# Mutating a minibinder against a Pseudomonadota anti-sigma factor

The binder covered a mostly helical surface on an anti-sigma factor from Pseudomonadota: one long helix, the loop after it, and part of a helix near the C-terminus. It lay across them with the strands of its 94-residue fold.

Target sequence: MQTTNMGEQNITDRRSGSAGIGEKLVAERAEMLVRFCQAAGLEPFHKEADESKARQHLQDFCQVLMDYIAAGHFGLYERIASGKERRQGVAALAEELYPRIAETTDIAVAFNDKYDCGDEGDISPSIGKDLSRLGEELAVRAELEDQLLRAMAR

Starting binder: SYEIHTVRIGDILIVFVELGPFIIPFIFMDDSDYEVEAEEDDDEITGTYTDSDGNETTVTVDVSDLDDDEVIKEAVTVEIDGEIRIVAYVVIRN

Predicted starting complex, target first:
């Protein structure tokens, strides 16, 4: 982990706990977003999709989607809820934002339940509409997560 | 010798840099102006982004063993425009 020594005390690296968790979350989110574009057939990926590859990409996306959801839960909320964050502003913000984060989790889980079905049947024709809605919810989740990360990094 | 593609997902902007057989996404969660570059030297890919003040952040990854459908992902904590931010760097072989 790289840190700067710009006006910070680095004896124990006070930000490494939050920054390390934040870096893992943001890296998982980045891969998840790339796989989203791949599954949706967005540029630059649209030229390679055929039906068997489309199913494979969708399954790969579902796996990284759930990995990302889990990273957010254990990387942000569990750390705040376990009492390791004592600043009242951060805990209050987390409690304010959690209901909306939980709603995005429910939507991601529902997507995973519908589309991570292995070799069962055809992909639902709703996939385009479902991906579009999921993308909007993931963007909302990402913004909420970043608010928490910024509050934890001060 | 590279191509750039952009995708928007809600307020997220993804800038894909296509460099030979590699795709390097740069992901922006805010409305800040960034410039992005990527280059390959031997079996290393270096991604660079530059903020509006000219500060550069560079990530270098080894791609010698990267299979199709594998991803390398890294995130670093940096100071950009006086604020601490976390930026992600992804490389995939296309």

Nothing here was measured: the structures were computed, and each effect on binding was judged from a model's assessment of the interface. Every design was made from the best one so far, called the template, and all mutations were in the binder.

## 1. Ile9 to Tyr

Ile9, in the first strand, packed against target Phe36 and Gly135. Tyrosine was predicted to impair binding severely, and no reliable pose emerged. The ring may have been too large for the space beside those residues.

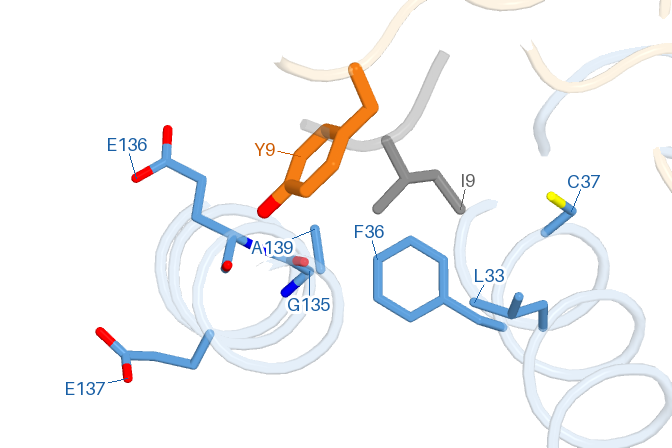
Ile9 to Tyr overlaid near target Phe36 and Gly135, with the old side chain gray, the new one orange and target residues blue. These views use one predicted model apiece and draw its polar contacts as dashes; only those that persist from model to model count as bonds in the text.

## 2. Ile14 to Phe, Ile92 to Leu

Ile14 grazed target Leu33 and Cys37, while Ile92 rested on target Phe45. The pair was predicted to impair binding greatly. Phe14 packed against both its neighbors, but the pose shifted, Leu92 had no stable contact, and binder Val7 and Ala75 each lost a partner. The ring may have wedged the surfaces apart, though either mutation could have been responsible.

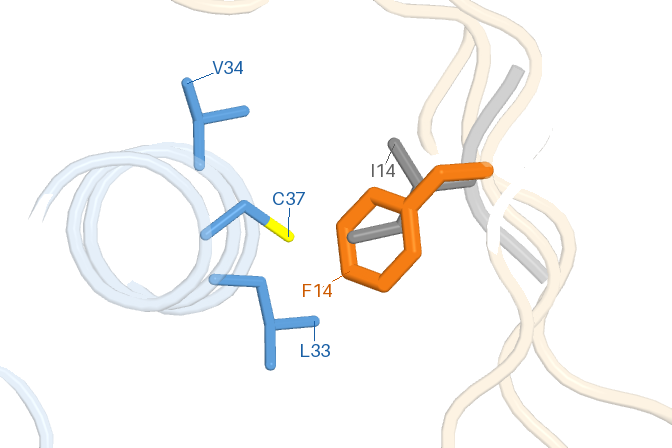
Ile14 to Phe beside target Leu33 and Cys37.

## 3. Ile14 to Asn, Thr77 to Ile

Ile14 sat at the edge of target Leu33 and Cys37, and Thr77 made two hydrogen bonds to target Glu23, one involving backbone. Predicted binding was badly impaired, with no dependable pose. Burying a polar amide or removing the threonine hydroxyl could each have been costly.

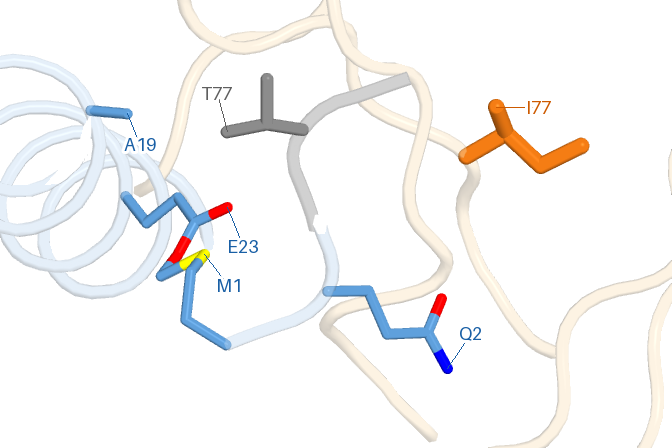
Thr77 to Ile overlaid near target Glu23.

## 4. His5 to Glu, Thr77 to Gly

His5 lay against target Pro44, and Thr77 hydrogen-bonded to target Glu23. Together these mutations were predicted to impair binding sharply, leaving the pose uncertain. Glu5 may have been repelled by target Glu43, and glycine may have loosened its strand.

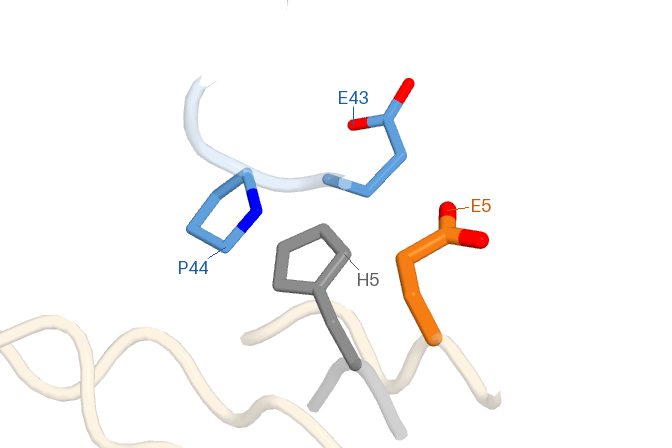
His5 to Glu near target Glu43 and Pro44.

## 5. Ala75 to Ile

Ala75, in the seventh strand, touched target Glu23 and Ala27. Isoleucine left predicted binding about the same, so the template stayed. Ile75 kept only the Ala27 contact, and binder Val90 lost target Val34. The extra bulk apparently fitted without adding useful packing.

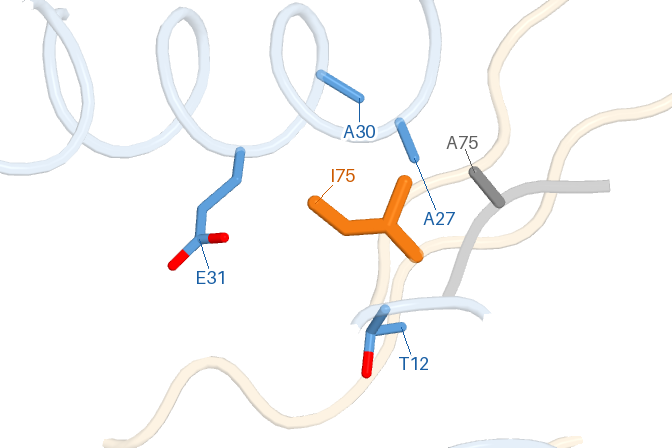
Ala75 to Ile, with the old binder overlaid, near target Ala27 and Glu31.

## 6. Val7 to Lys, Ile14 to Arg

Val7 packed on target Cys37 and Leu42, and Ile14 lightly touched target Leu33 and Cys37. The model predicted greatly impaired binding and could not place the binder with confidence. Two long, charged side chains probably suited this nonpolar patch poorly.

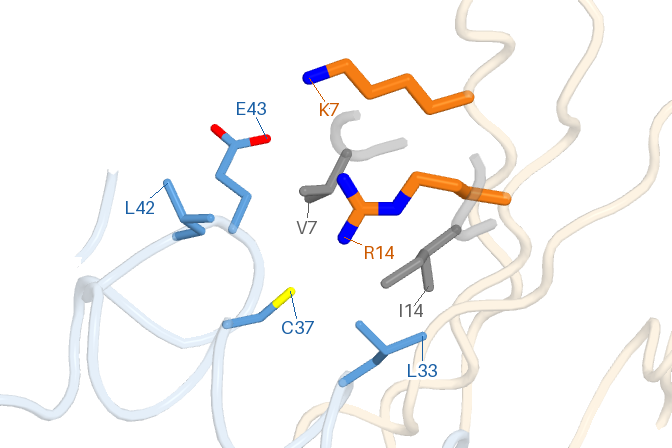
Val7 to Lys and Ile14 to Arg overlaid near target Leu33, Cys37 and Leu42.

## 7. Ile27 to Pro, Ile92 to Phe

Ile27, in the third strand, covered target Ala30 and Leu33, while Ile92 met target Phe45. This design was predicted to impair binding heavily and had no trustworthy pose. Proline lacks the backbone NH used in strand pairing, so it was a plausible cause, as was crowding by Phe92.

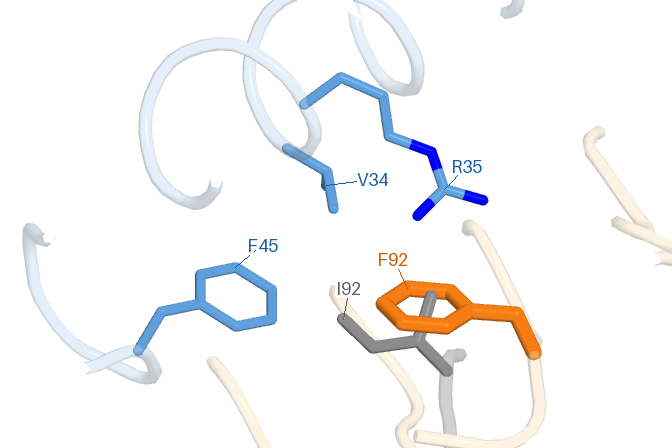
Ile92 to Phe near target Val34 and Phe45.

## 8. Ile12 to Gln, Ala75 to Val

Ile12 bridged target Leu33 and Ala139, and Ala75 touched target Glu23 and Ala27. Binding was predicted to be far weaker, and no clear pose was found. Since position 75 had tolerated the larger isoleucine, the likelier problem was polar glutamine between two nonpolar residues.

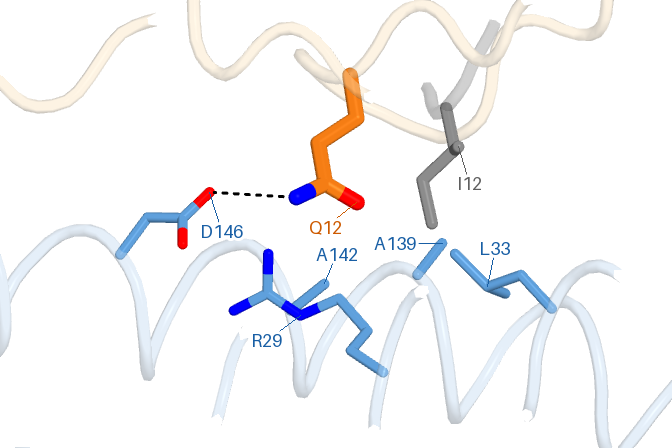
Ile12 to Gln near target Leu33 and Ala139.

## 9. Ile27 to Val

Ile27 contacted target Ala30 and Leu33. Shortening it by one carbon was predicted to improve binding, and this design became the template. Val27 kept the Ala30 contact and the branched, nonpolar shape that suits a strand, but the contacts did not explain the gain.

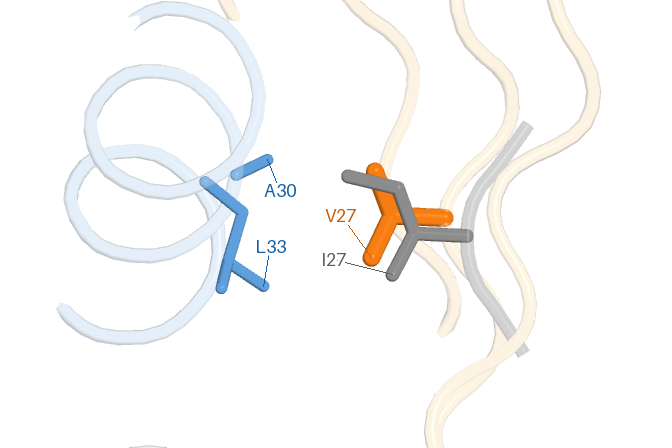
Ile27 to Val beside target Ala30 and Leu33.

## 10. Asp69 to Val, Val90 to Arg

In the new template, Asp69 only brushed target Arg35, and Val90 packed on target Ala30. The two mutations were predicted to impair binding drastically, with no credible pose. Arginine may have been too long and polar to lie against the helix, although Val69 could also have contributed.

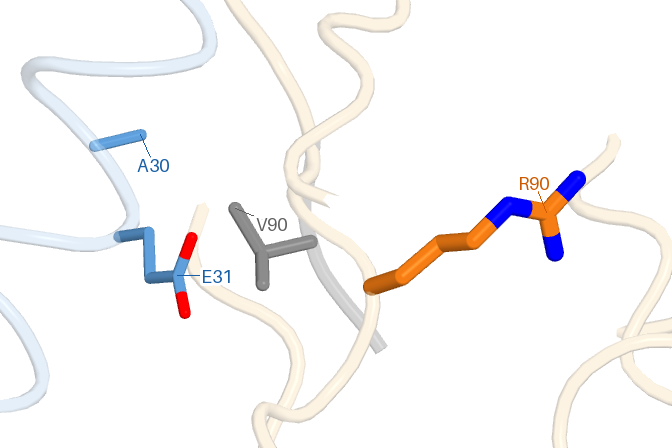
Val90 to Arg overlaid near target Ala30 and Glu31.

## 11. Asp69 to Gly, Ile84 to Pro

Asp69 had marginal contact with target Arg35, as did Ile84 with target Arg150 and Ala153. This pair was predicted to improve binding, and both mutations were carried forward.

Gly69 made a backbone hydrogen bond to Arg35, and Pro84 packed on Ala153. Binder Ile92 and Asn94 gained target Val34 and Phe45, respectively, while binder Phe16 lost Val34 and Val27 lost Ala30. Changed backbone preferences may have let the sheet settle differently, but neither mutation was tested alone.

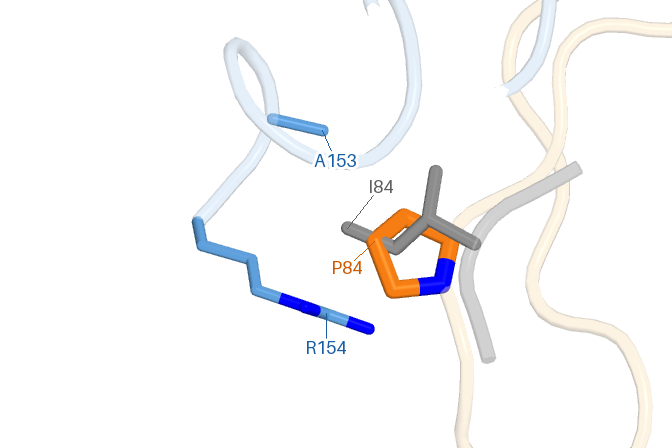
Ile84 to Pro beside target Ala153 and Arg154.

## 12. Ile9 to Arg, Ala88 to Val

Ile9 sat against target Phe36 and Gly135, and Ala88 against target Val26. A large impairment of binding was predicted. Val88 added contacts with target Ala27 and Ala30, but Arg9 only skimmed target Phe36 and Ala139, and binder Asp11 came close to the like-charged target Glu143. Taken with the tyrosine result, this suggested that position 9 needed a compact hydrophobe, though Val88 was not cleared.

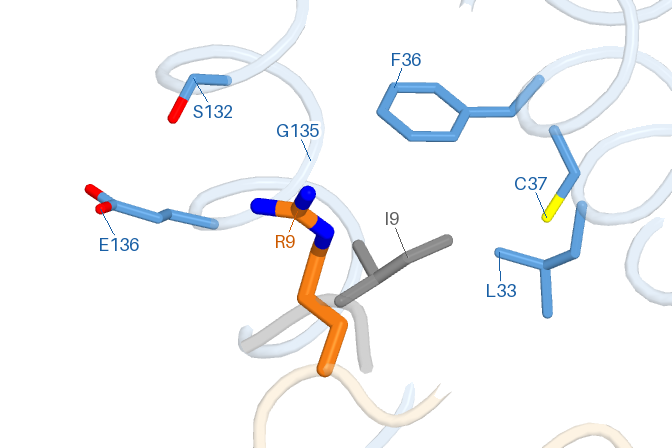
Ile9 to Arg near target Phe36 and Gly135.

## 13. Lys73 to His

Lys73 packed on target Ala27 and Glu31 and formed salt bridges with target Glu28 and Glu31. Histidine alone was predicted to impair binding severely. Only the Ala27 contact survived, probably because the shorter, mostly neutral side chain could not pair with the glutamates.

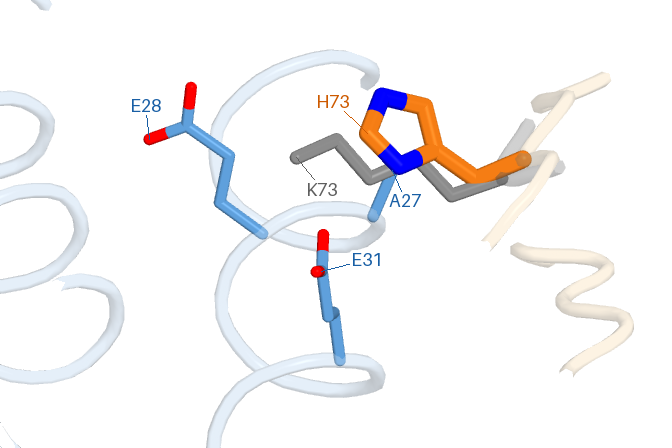
Lys73 to His near target Ala27, Glu28 and Glu31.

## 14. Ile86 to Phe

Ile86, in the eighth strand, covered target Gly22, Glu23 and Val26. Phenylalanine was predicted to impair binding. It kept those contacts and also reached target Leu149 and Ala153, so lost packing was no explanation. The ring may simply have fitted less comfortably.

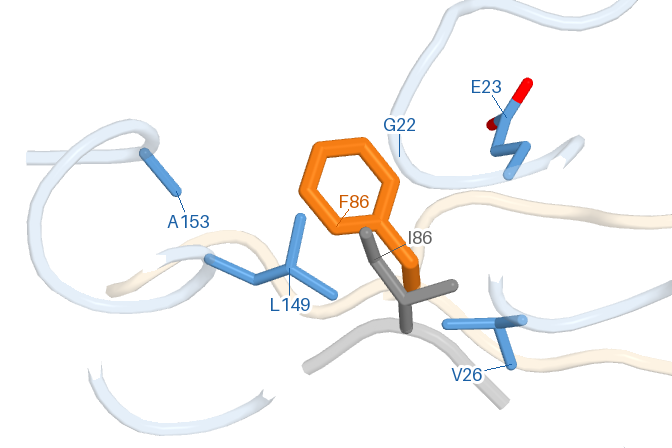
Ile86 to Phe among target Gly22, Glu23, Val26, Leu149 and Ala153.

## 15. Val27 to Ile, Tyr89 to Phe

Val27 now touched target Leu33, while Tyr89 had no consistent target contact. The combination was predicted to improve binding and became the template.

Ile27 reached both Ala30 and Leu33, and Phe89 stayed out of the interface. Binder Ala75 and Val90 each lost a packing contact, and Thr77 lost its backbone hydrogen bond to target Glu23. Because valine had earlier beaten isoleucine, the preferred size may have depended on the surrounding mutations, or Phe89 may have helped through the fold.

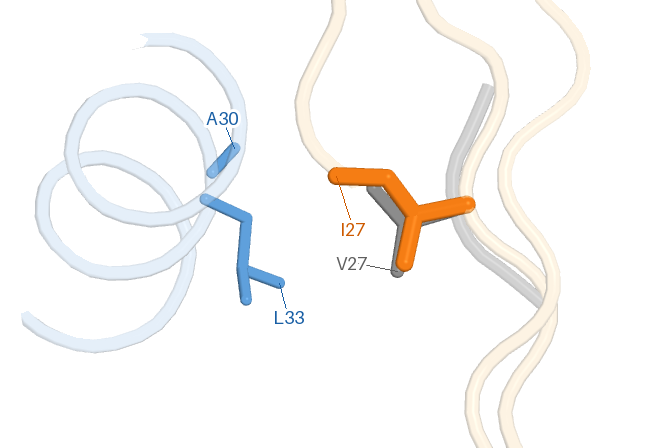
Val27 to Ile beside target Ala30 and Leu33.

## 16. Phe16 to His, Ile27 to Gln

Phe16 nestled against target Cys37, Pro44 and Phe45, and Ile27 against target Ala30 and Leu33. Predicted binding was strongly impaired. The pose moved, and neither new residue held a stable contact. Binder Thr77 and Val90 regained theirs, but making two hydrophobic anchors polar probably outweighed that.

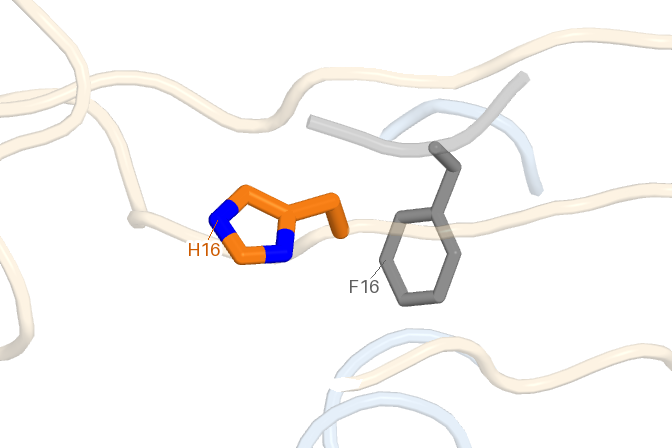
Phe16 to His, with the old binder overlaid on the new pose.

## 17. Val87 to Gln

Val87 made only glancing contact with target Val26. Glutamine was predicted to leave binding essentially unchanged and was not kept. It touched Val26 just as lightly, consistent with a peripheral position, although binder His5 lost a hydrogen bond to target Glu43.

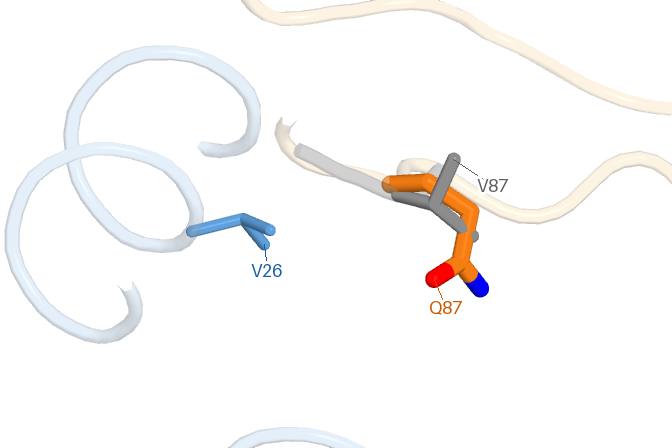
Val87 to Gln near target Val26.

## 18. Val71 to Pro

Val71, in the seventh strand, leaned on target Glu31. Predicted binding neither improved nor suffered appreciably, and the template stayed. Pro71 kept that contact, suggesting that its ring could stand in for valine here.

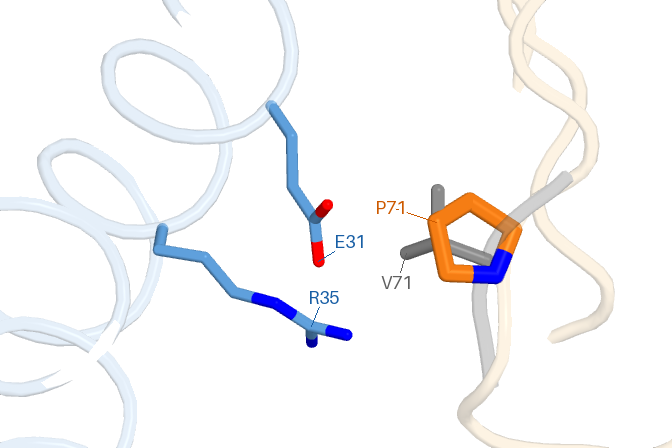
Val71 to Pro near target Glu31 and Arg35.

## The final design

Design 15 was the best overall, with a confidently modelled interface and much better predicted binding than the start. It carried Asp69 to Gly, Ile84 to Pro and Tyr89 to Phe, with position 27 back at isoleucine.

Final binder: SYEIHTVRIGDILIVFVELGPFIIPFIFMDDSDYEVEAEEDDDEITGTYTDSDGNETTVTVDVSDLDDGEVIKEAVTVEIDGEPRIVAFVVIRN

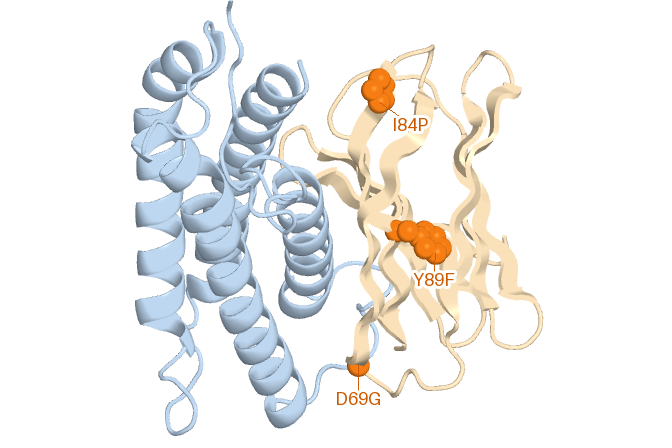
The final complex, with the target pale blue, the binder pale orange and side chains that differ from the start as orange spheres.

## What this target wants

The predictions favored compact hydrophobes against the target's nonpolar surface: binder Ile9 at Phe36 and Gly135, Ile12 between Leu33 and Ala139, Ile or Val27 at Ala30 and Leu33, and Ile86 at Gly22 and Val26. Binder Phe16 supplied an aromatic ring against the target loop's Pro44 and Phe45, although it was never mutated alone.

The clearest polar preference was a long, positive side chain at binder position 73, facing target Glu28 and Glu31. Gly69 and Pro84 were favored as a pair, while positions 71, 75 and 87 each tolerated a substitution.

The predictions argued against aromatic rings at binder positions 9 and 86, and every design that put a polar or charged residue into the hydrophobic patch fared badly, though always alongside a second mutation. Larger side chains that touched more of the target did not reliably improve predicted binding.